# Refining an antibody against an integration host factor-like protein

The starting design is an antibody Fv with this sequence: VH: EVQLVQSGAEVKKPGESLKISCKASGYTSTMYVIGWVRQMPGKGLEWMGIILFFDSRPRYSPSFQGQVTISADKSISTAYLQWSSLKASDTAMYYCARADVTIGVLAYWGQGTLVTVSS VL: DIQMTQSPSSLSASVGDRVTITCQASQDDEYIYNWYQQKPGKAPKLLIYDIKNLLTGVPSRFSGSGSGTDFTLTISSLQPEDIATYYCQQMELGTYWTFGQGTKVEIK

It sits against an integration host factor-like helix-two turn-helix domain-containing protein from Eggerthellaceae, possibly a single domain of it: MIPTLTTEQRRENLEKAKAARQRRAAILKGVADGSYTVPDVLNMAFTDDAVSRMKVFTLIKAAPGYGFARTQQTMRKLHISESRRLRGLGANQRAALVELFGGAR

The predicted pose of the binder on its target:
């Protein structure tokens, strides 16, 4: 028997999903305008579930100077699947993104 | 180099409150993550939770949710672990650790704060 | 919830021996697996991150391997300074970080 959700539970789930999409969109706007770096967002993913579920492709594409083609090329060079979410990054993939987008200290 | 300096050892009685600290030095960003780890006497390491300094957003291990409060003051680069009412079973060593910016793994550890709770 | 089971819980070996510590996760998912060394009276120290990557400054006698739910830390030639308790750790971004129960390594 499949669990039955009440009308209120369905509404709460929809509101949760909307809030998550809005949160990710706000973060991506910050990436595009330079308020956040790609490494900043990787750190946000530790404590923010909505951010942790963001696609890596979407994050890179939001960075200044990155369109679809450059993002795709970058993903291939880093051996990161286009479906990969931030929570699914290996430590070497994370390190490569930090090096590429973080610059020298 | 990043250093994490924890507050000194504490001797407390059951029912008392306590707030211990972990100060990060040699770091200028507010985007870093600090985790807290408990080690009961003679026992292994237990992750308690983490916090991102930027927005003071904590995330707790289910075993510790509601048992402790993790907080931060980014103006002084300090994370805190606090109890509203200590129990004898809270007697342990408490470590803070920071995720390495590049690899995202807990690489820098404080020296530990020994908390003893006994009547 | 994720559980990490280390074996053995303790071992004794001679200087120069090959030492193997294993860790088994209860679930196979997109997790990061790390190894820590804790010497008596000291804070833990990261040795290996993401299964097989040695942290800079860690001696090459340490290595990590594994896949799925089974992971191994190997010390190819045990040295006296390697007396410590070793912990595996599973990390899932945005939810849980879980340590194994530890393996105490002693010299005969």

All structures and binding effects described here are computed, not measured. Antibody residues carry HC (heavy chain) or LC (light chain), and all others belong to the target. Numbering is sequential along each chain.

Phe46, on a target helix, is surrounded by HC Val33, Ile50 and Ala99 and LC Met91, Leu93 and Trp97. CDR-H2 forms salt bridges with the target's Arg23, Asp48 and Asp49, while CDR-H3 and the light chain meet the stretch from Arg87 to Ala95. Each step starts from the best design so far and is compared with it.

## Step 1: HC R57G and LC L93A

Q: What happens when HC R57G in CDR-H2 and LC L93A in CDR-L3 shorten both side chains?

A: The pair is computed to be strongly unfavorable and is dropped. HC Arg57 packs on Thr47 and Asp48 and forms a salt bridge with Asp48, despite the like charge of nearby Arg23. LC Leu93 rests on Phe46 and Arg87. The variant has no reliable pose. Lost charge pairing and lost packing are both plausible causes.

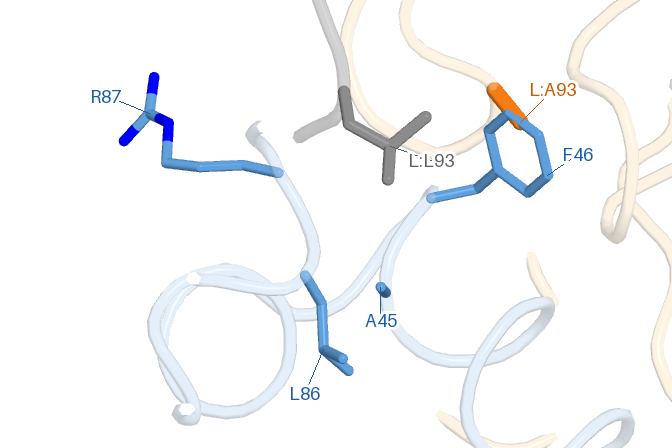
LC L93A laid onto the earlier pose near Phe46 and Arg87, with the old side chain gray, the new one orange and target residues blue. These views use one predicted model apiece and draw its polar contacts as dashes; the text counts only contacts that most of the models share.

## Step 2: HC V33Y

Q: How does HC V33Y, an aromatic replacement in CDR-H1, fare?

A: It is computed to be strongly unfavorable, so valine stays. HC Val33 packs against Phe46, whereas the tyrosine variant cannot be placed with confidence. Aromatic rings often pack well together, but this spot probably lacks room for another.

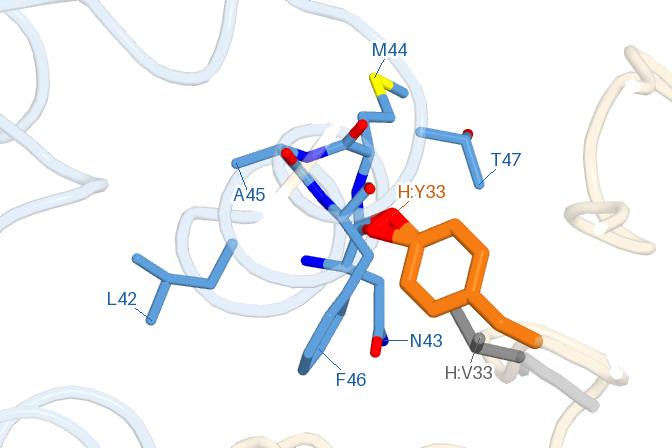
HC V33Y with the target stretch from Leu42 to Thr47.

## Step 3: HC G104S

Q: What does HC G104S, which adds a small polar side chain to CDR-H3, do?

A: The replacement is computed to be unfavorable and is set aside. HC Gly104 only grazes Phe46 and Arg94, and serine leaves the binding pose uncertain. Glycine may permit a tight fit or a backbone bend that other residues resist.

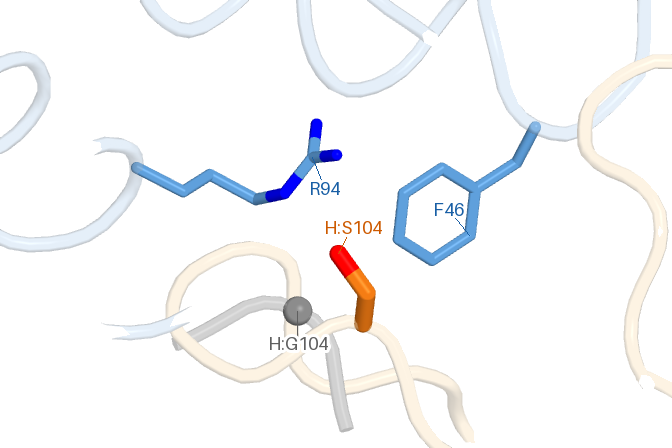
HC G104S beside Phe46 and Arg94.

## Step 4: HC R57H

Q: How does histidine compare with arginine in HC R57H?

A: It is computed to be much less favorable, and arginine remains. No dependable pose emerges. Histidine is shorter and mostly uncharged, so it probably cannot reproduce the salt bridge to Asp48. That reading also fits the glycine in step 1.

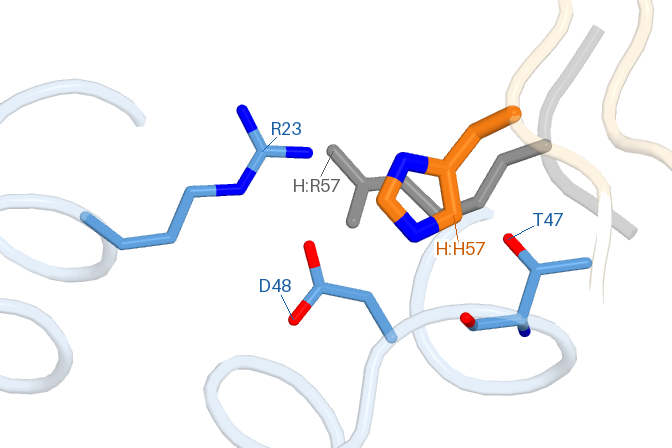
HC R57H near Arg23, Thr47 and Asp48.

## Step 5: HC G104I

Q: What is the effect of a branched, hydrophobic side chain in HC G104I?

A: This is computed to be unfavorable and is not kept. Glycine's light touch on Phe46 and Arg94 gives way to an unresolved pose. Since serine also loses, space or backbone shape seems more important here than polarity.

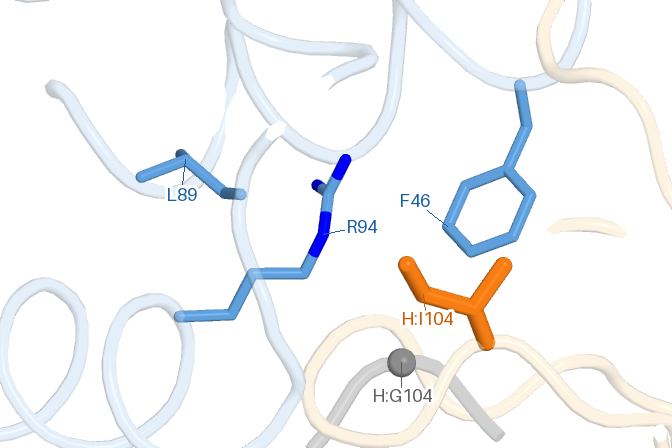
HC G104I with Phe46, Leu89 and Arg94.

## Step 6: HC I51A and LC L93I

Q: What comes of pairing HC I51A in CDR-H2 with LC L93I in CDR-L3?

A: Together they are computed to be strongly unfavorable, and neither is retained. HC Ile51 only brushes Thr47, LC Leu93 packs on Phe46 and Arg87, and the variant has no trustworthy pose. Isoleucine at HC 51 may support its loop from within, but this step cannot separate the replacements.

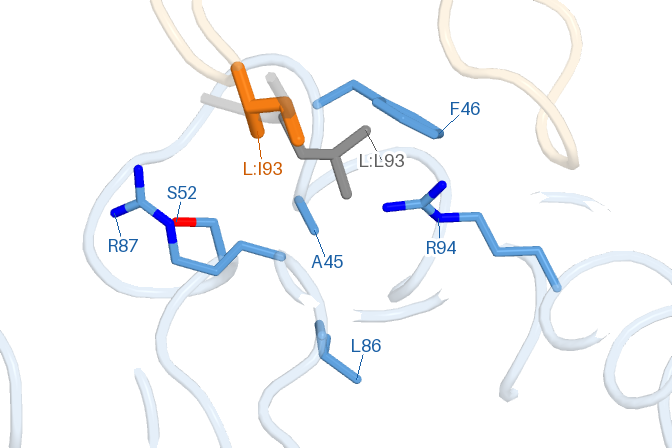
LC L93I among Ala45, Phe46, Leu86 and Arg87.

## Step 7: HC P58T

Q: What follows when HC P58T exchanges a CDR-H2 proline for threonine?

A: It is computed to be strongly favorable, giving a new best design so far. The proline has no steady target contact and the threonine just skims Thr47, while LC Glu30 loses its packing on Gly88. These contacts do not explain the gain. Removing proline's backbone constraint may help the neighboring HC Arg57 and Arg59 settle against the target.

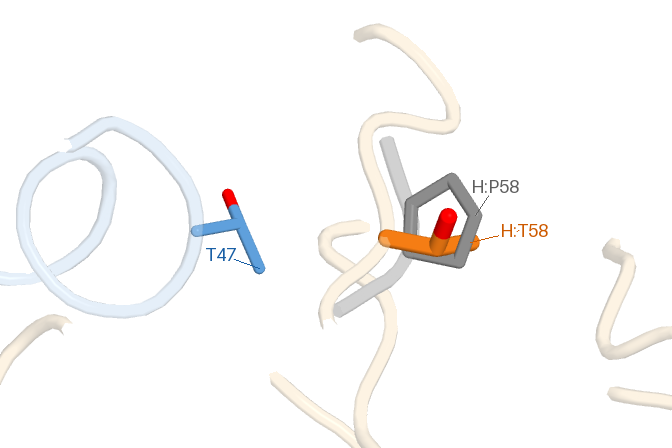
HC P58T next to Thr47.

## Step 8: HC V101P and LC Y49E

Q: How do HC V101P in CDR-H3 and LC Y49E in the framework work together?

A: The combination is computed to be highly unfavorable and is discarded. HC Val101 hydrogen-bonds to Arg94 through its backbone, and LC Tyr49 packs on Ala91. The variant finds no convincing pose. Proline could distort that backbone, and glutamate puts a charge where a ring met a nonpolar surface, so either might be responsible.

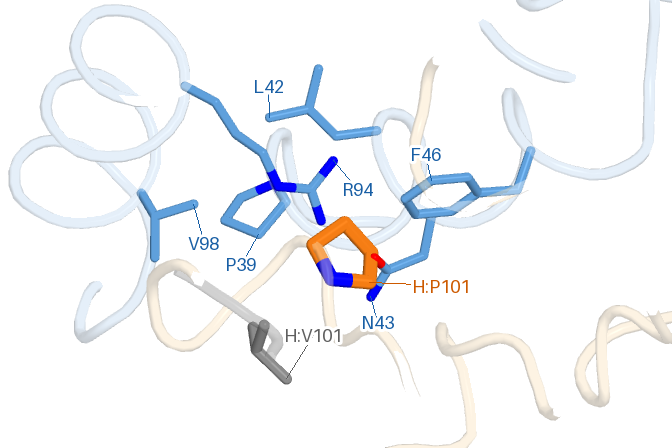
HC V101P laid onto the earlier pose near Asn43, Phe46 and Arg94.

## Step 9: HC R59Y and LC L93V

Q: What do HC R59Y in CDR-H2 and LC L93V in CDR-L3 change?

A: They are computed to be strongly unfavorable, leaving the best design so far intact. HC Arg59 forms a salt bridge with Asp49 and hydrogen-bonds to the Phe46 backbone, while LC Leu93 now packs on Phe46, Leu86 and Arg87. The variant's placement is unreliable. Tyrosine cannot supply the positive charge and valine has less reach, though their shares are unknown.

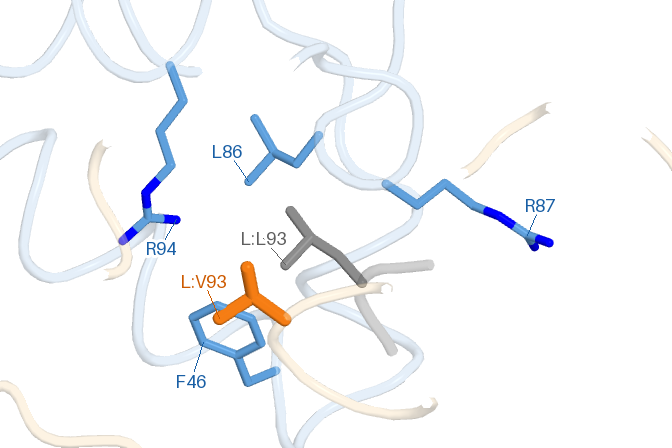
LC L93V laid onto the earlier pose beside Phe46, Leu86 and Arg87.

## Step 10: HC unchanged, LC Y49I

Q: How does the framework replacement LC Y49I fare alone?

A: It is computed to be strongly unfavorable, so tyrosine stays. Isoleucine loses the packing on Ala91 and makes no steady target contact. LC Asp50 also loses its hydrogen bond to the Ala91 backbone, and HC Leu52 leaves Asn43. New packing by HC Val101 on Leu42 and Asn43, and by HC Thr102 on Val98, does not compensate. The ring appears to hold this edge of the interface in place.

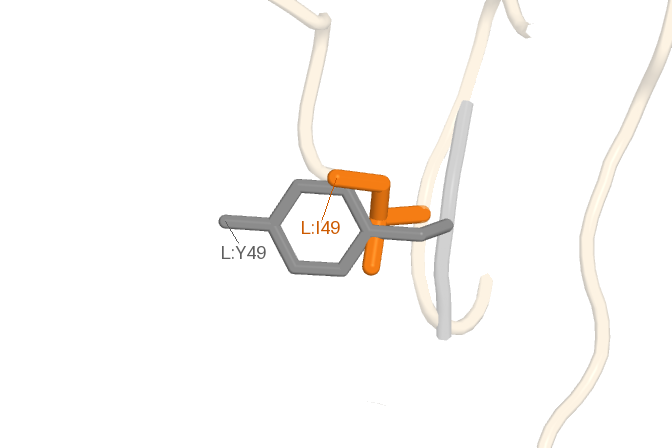
LC Y49I with the old binder laid onto the new pose, where no target residue is close enough to be drawn.

## Step 11: HC V101A and LC L93I

Q: What results from HC V101A in CDR-H3 combined with LC L93I in CDR-L3?

A: The pair is computed to be favorable, and both are carried forward. HC Ala101 preserves the backbone hydrogen bond to Arg94, which needs no large side chain. LC Ile93 keeps Phe46 and Arg87 and trades Leu86 for Ala45. Neither replacement can claim the gain alone. With isoleucine tolerated here, suspicion for step 6 shifts toward HC I51A, although the background has changed.

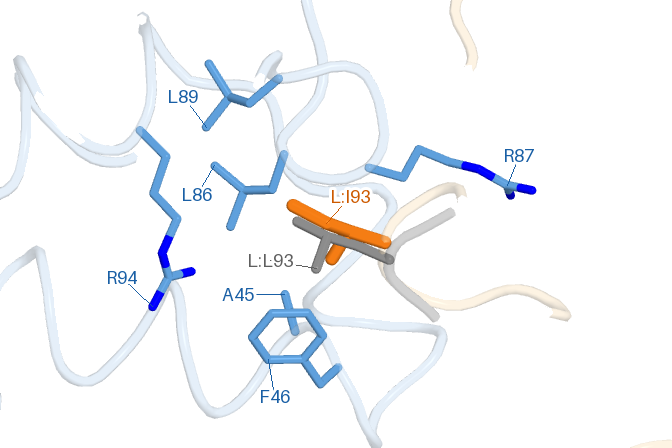
LC L93I with Ala45, Phe46, Leu86 and Arg87.

## Step 12: HC A99L

Q: What does lengthening a CDR-H3 side chain through HC A99L do?

A: It is computed to be favorable and joins the best design so far. By now HC Ala99 has no steady target contact, whereas leucine reaches Phe46, probably filling a hydrophobic gap. HC Phe54 also gains packing on Met44, while HC Val33 loses Phe46 and HC Leu52 loses Asn43.

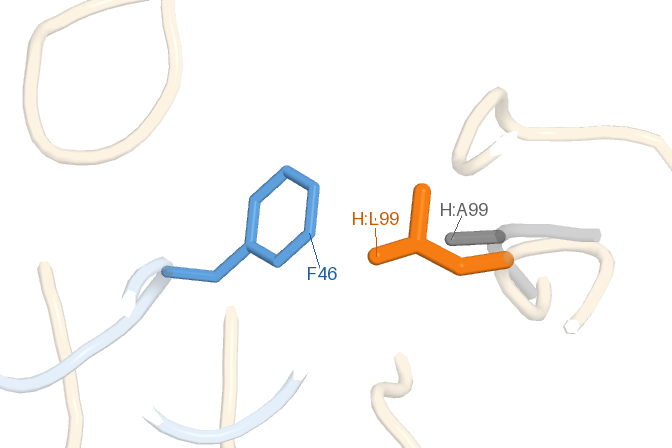
HC A99L beside Phe46.

## Step 13: HC L52Y

Q: What happens with tyrosine in CDR-H2, in HC L52Y?

A: The change is computed to be strongly unfavorable, and leucine is retained. HC Leu52 packs on Met44, but no secure pose is found with tyrosine. Its longer, rigid ring may crowd the target helix.

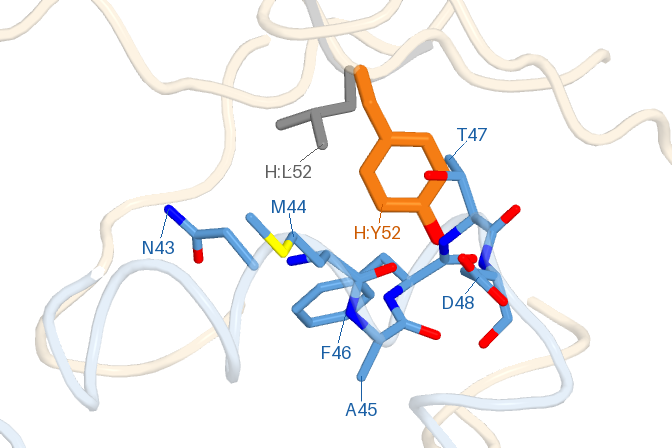
HC L52Y laid onto the earlier pose along Asn43 to Asp48.

## Step 14: LC N53H

Q: How does the CDR-L2 replacement LC N53H affect the design?

A: It is computed to be roughly neutral and is not adopted. LC Asn53 now only grazes Asn92, while histidine packs against it. The closer contact brings no evident benefit, perhaps because it lies at the rim of the interface.

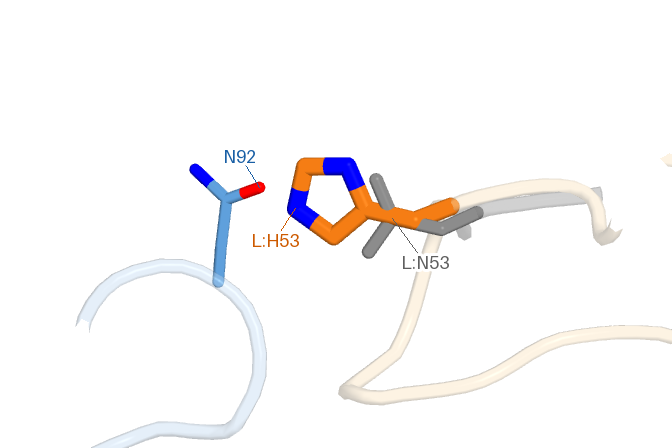
LC N53H next to Asn92.

## Step 15: HC L99Y

Q: What does HC L99Y do at the CDR-H3 position facing Phe46?

A: Tyrosine is computed to be strongly unfavorable, so leucine stays. The ring keeps Phe46, and it packs on and hydrogen-bonds to Arg94. HC Val33 regains Phe46 and HC Leu52 regains Asn43. However, HC Thr102 loses its backbone hydrogen bond with Ala95, and LC Met91 loses Phe46. Alanine seems to underfill this space and tyrosine to overfill it.

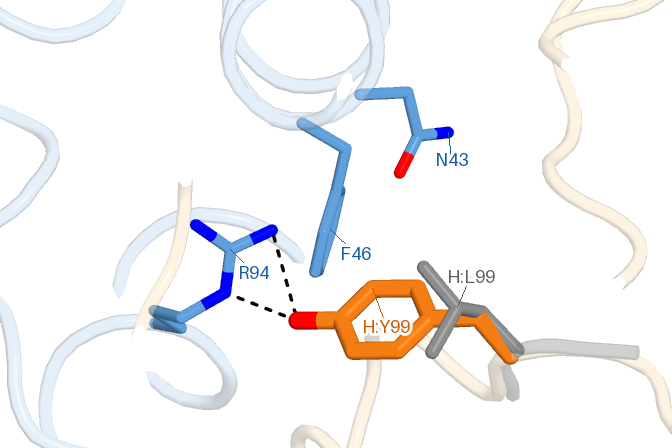
HC L99Y with Asn43, Phe46 and Arg94.

## Step 16: LC E92Y

Q: What is the effect of removing a CDR-L3 charge through LC E92Y?

A: The effect is computed to be about neutral, and glutamate remains. Its salt bridge with Arg87 gives way to tyrosine packing on the same residue. Arginine can pair with an acid or lie against a ring, and here these seem comparable.

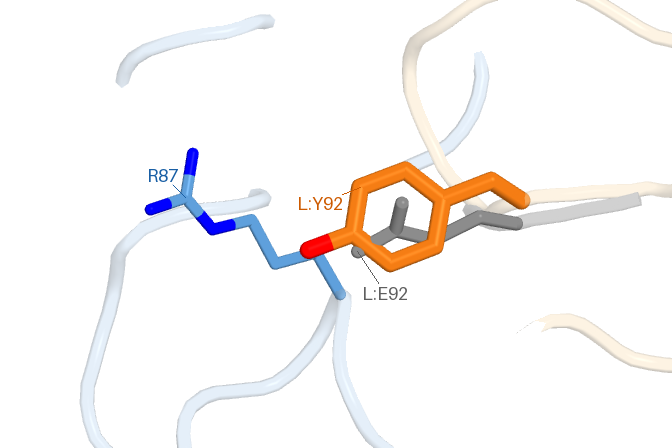
LC E92Y beside Arg87.

## The resulting design

The overall best comes from step 12 and carries HC P58T, A99L and V101A with LC L93I. It is computed to be far more favorable than the start, and its interface is predicted with confidence.

Its sequence is: VH: EVQLVQSGAEVKKPGESLKISCKASGYTSTMYVIGWVRQMPGKGLEWMGIILFFDSRTRYSPSFQGQVTISADKSISTAYLQWSSLKASDTAMYYCARLDATIGVLAYWGQGTLVTVSS VL: DIQMTQSPSSLSASVGDRVTITCQASQDDEYIYNWYQQKPGKAPKLLIYDIKNLLTGVPSRFSGSGSGTDFTLTISSLQPEDIATYYCQQMEIGTYWTFGQGTKVEIK

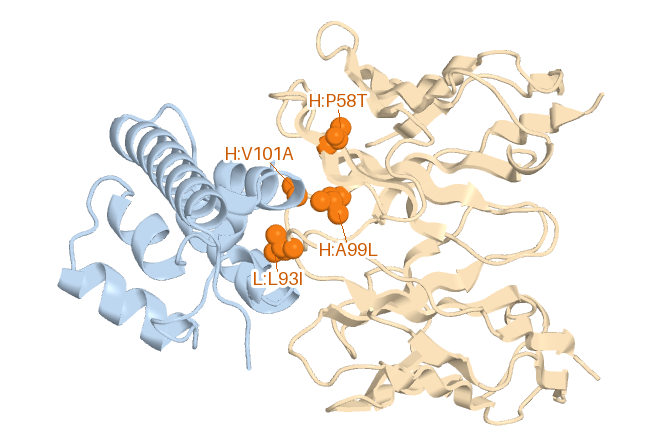
The whole final complex, with the target pale blue, the binder pale orange and side chains that differ from the start as orange spheres.

## What this target wants

The predictions favor a snug hydrophobic pocket around Phe46, built from HC Ile50 and Leu99 and LC Met91, Ile93 and Trp97. Beside it, HC Met31, Leu52 and Phe54 cover Met44.

They also favor complementary charges in CDR-H2: HC Asp55 facing Arg23, HC Arg57 facing Asp48 and HC Arg59 facing Asp49, though the last was altered only within a pair and the first never. At HC 58, threonine is much preferred to proline.

On the other flank, the modelled interface uses backbone hydrogen bonds from HC Ala101 and Thr102 to Arg94 and Ala95, with LC Tyr49 and Asp50 holding Ala91. LC 53 accepts asparagine or histidine, and LC 92 glutamate or tyrosine.

The predictions argue against tyrosine at HC 33, 52 or 99, against giving up HC Arg57 or the ring of LC Tyr49, and against adding a side chain at HC Gly104.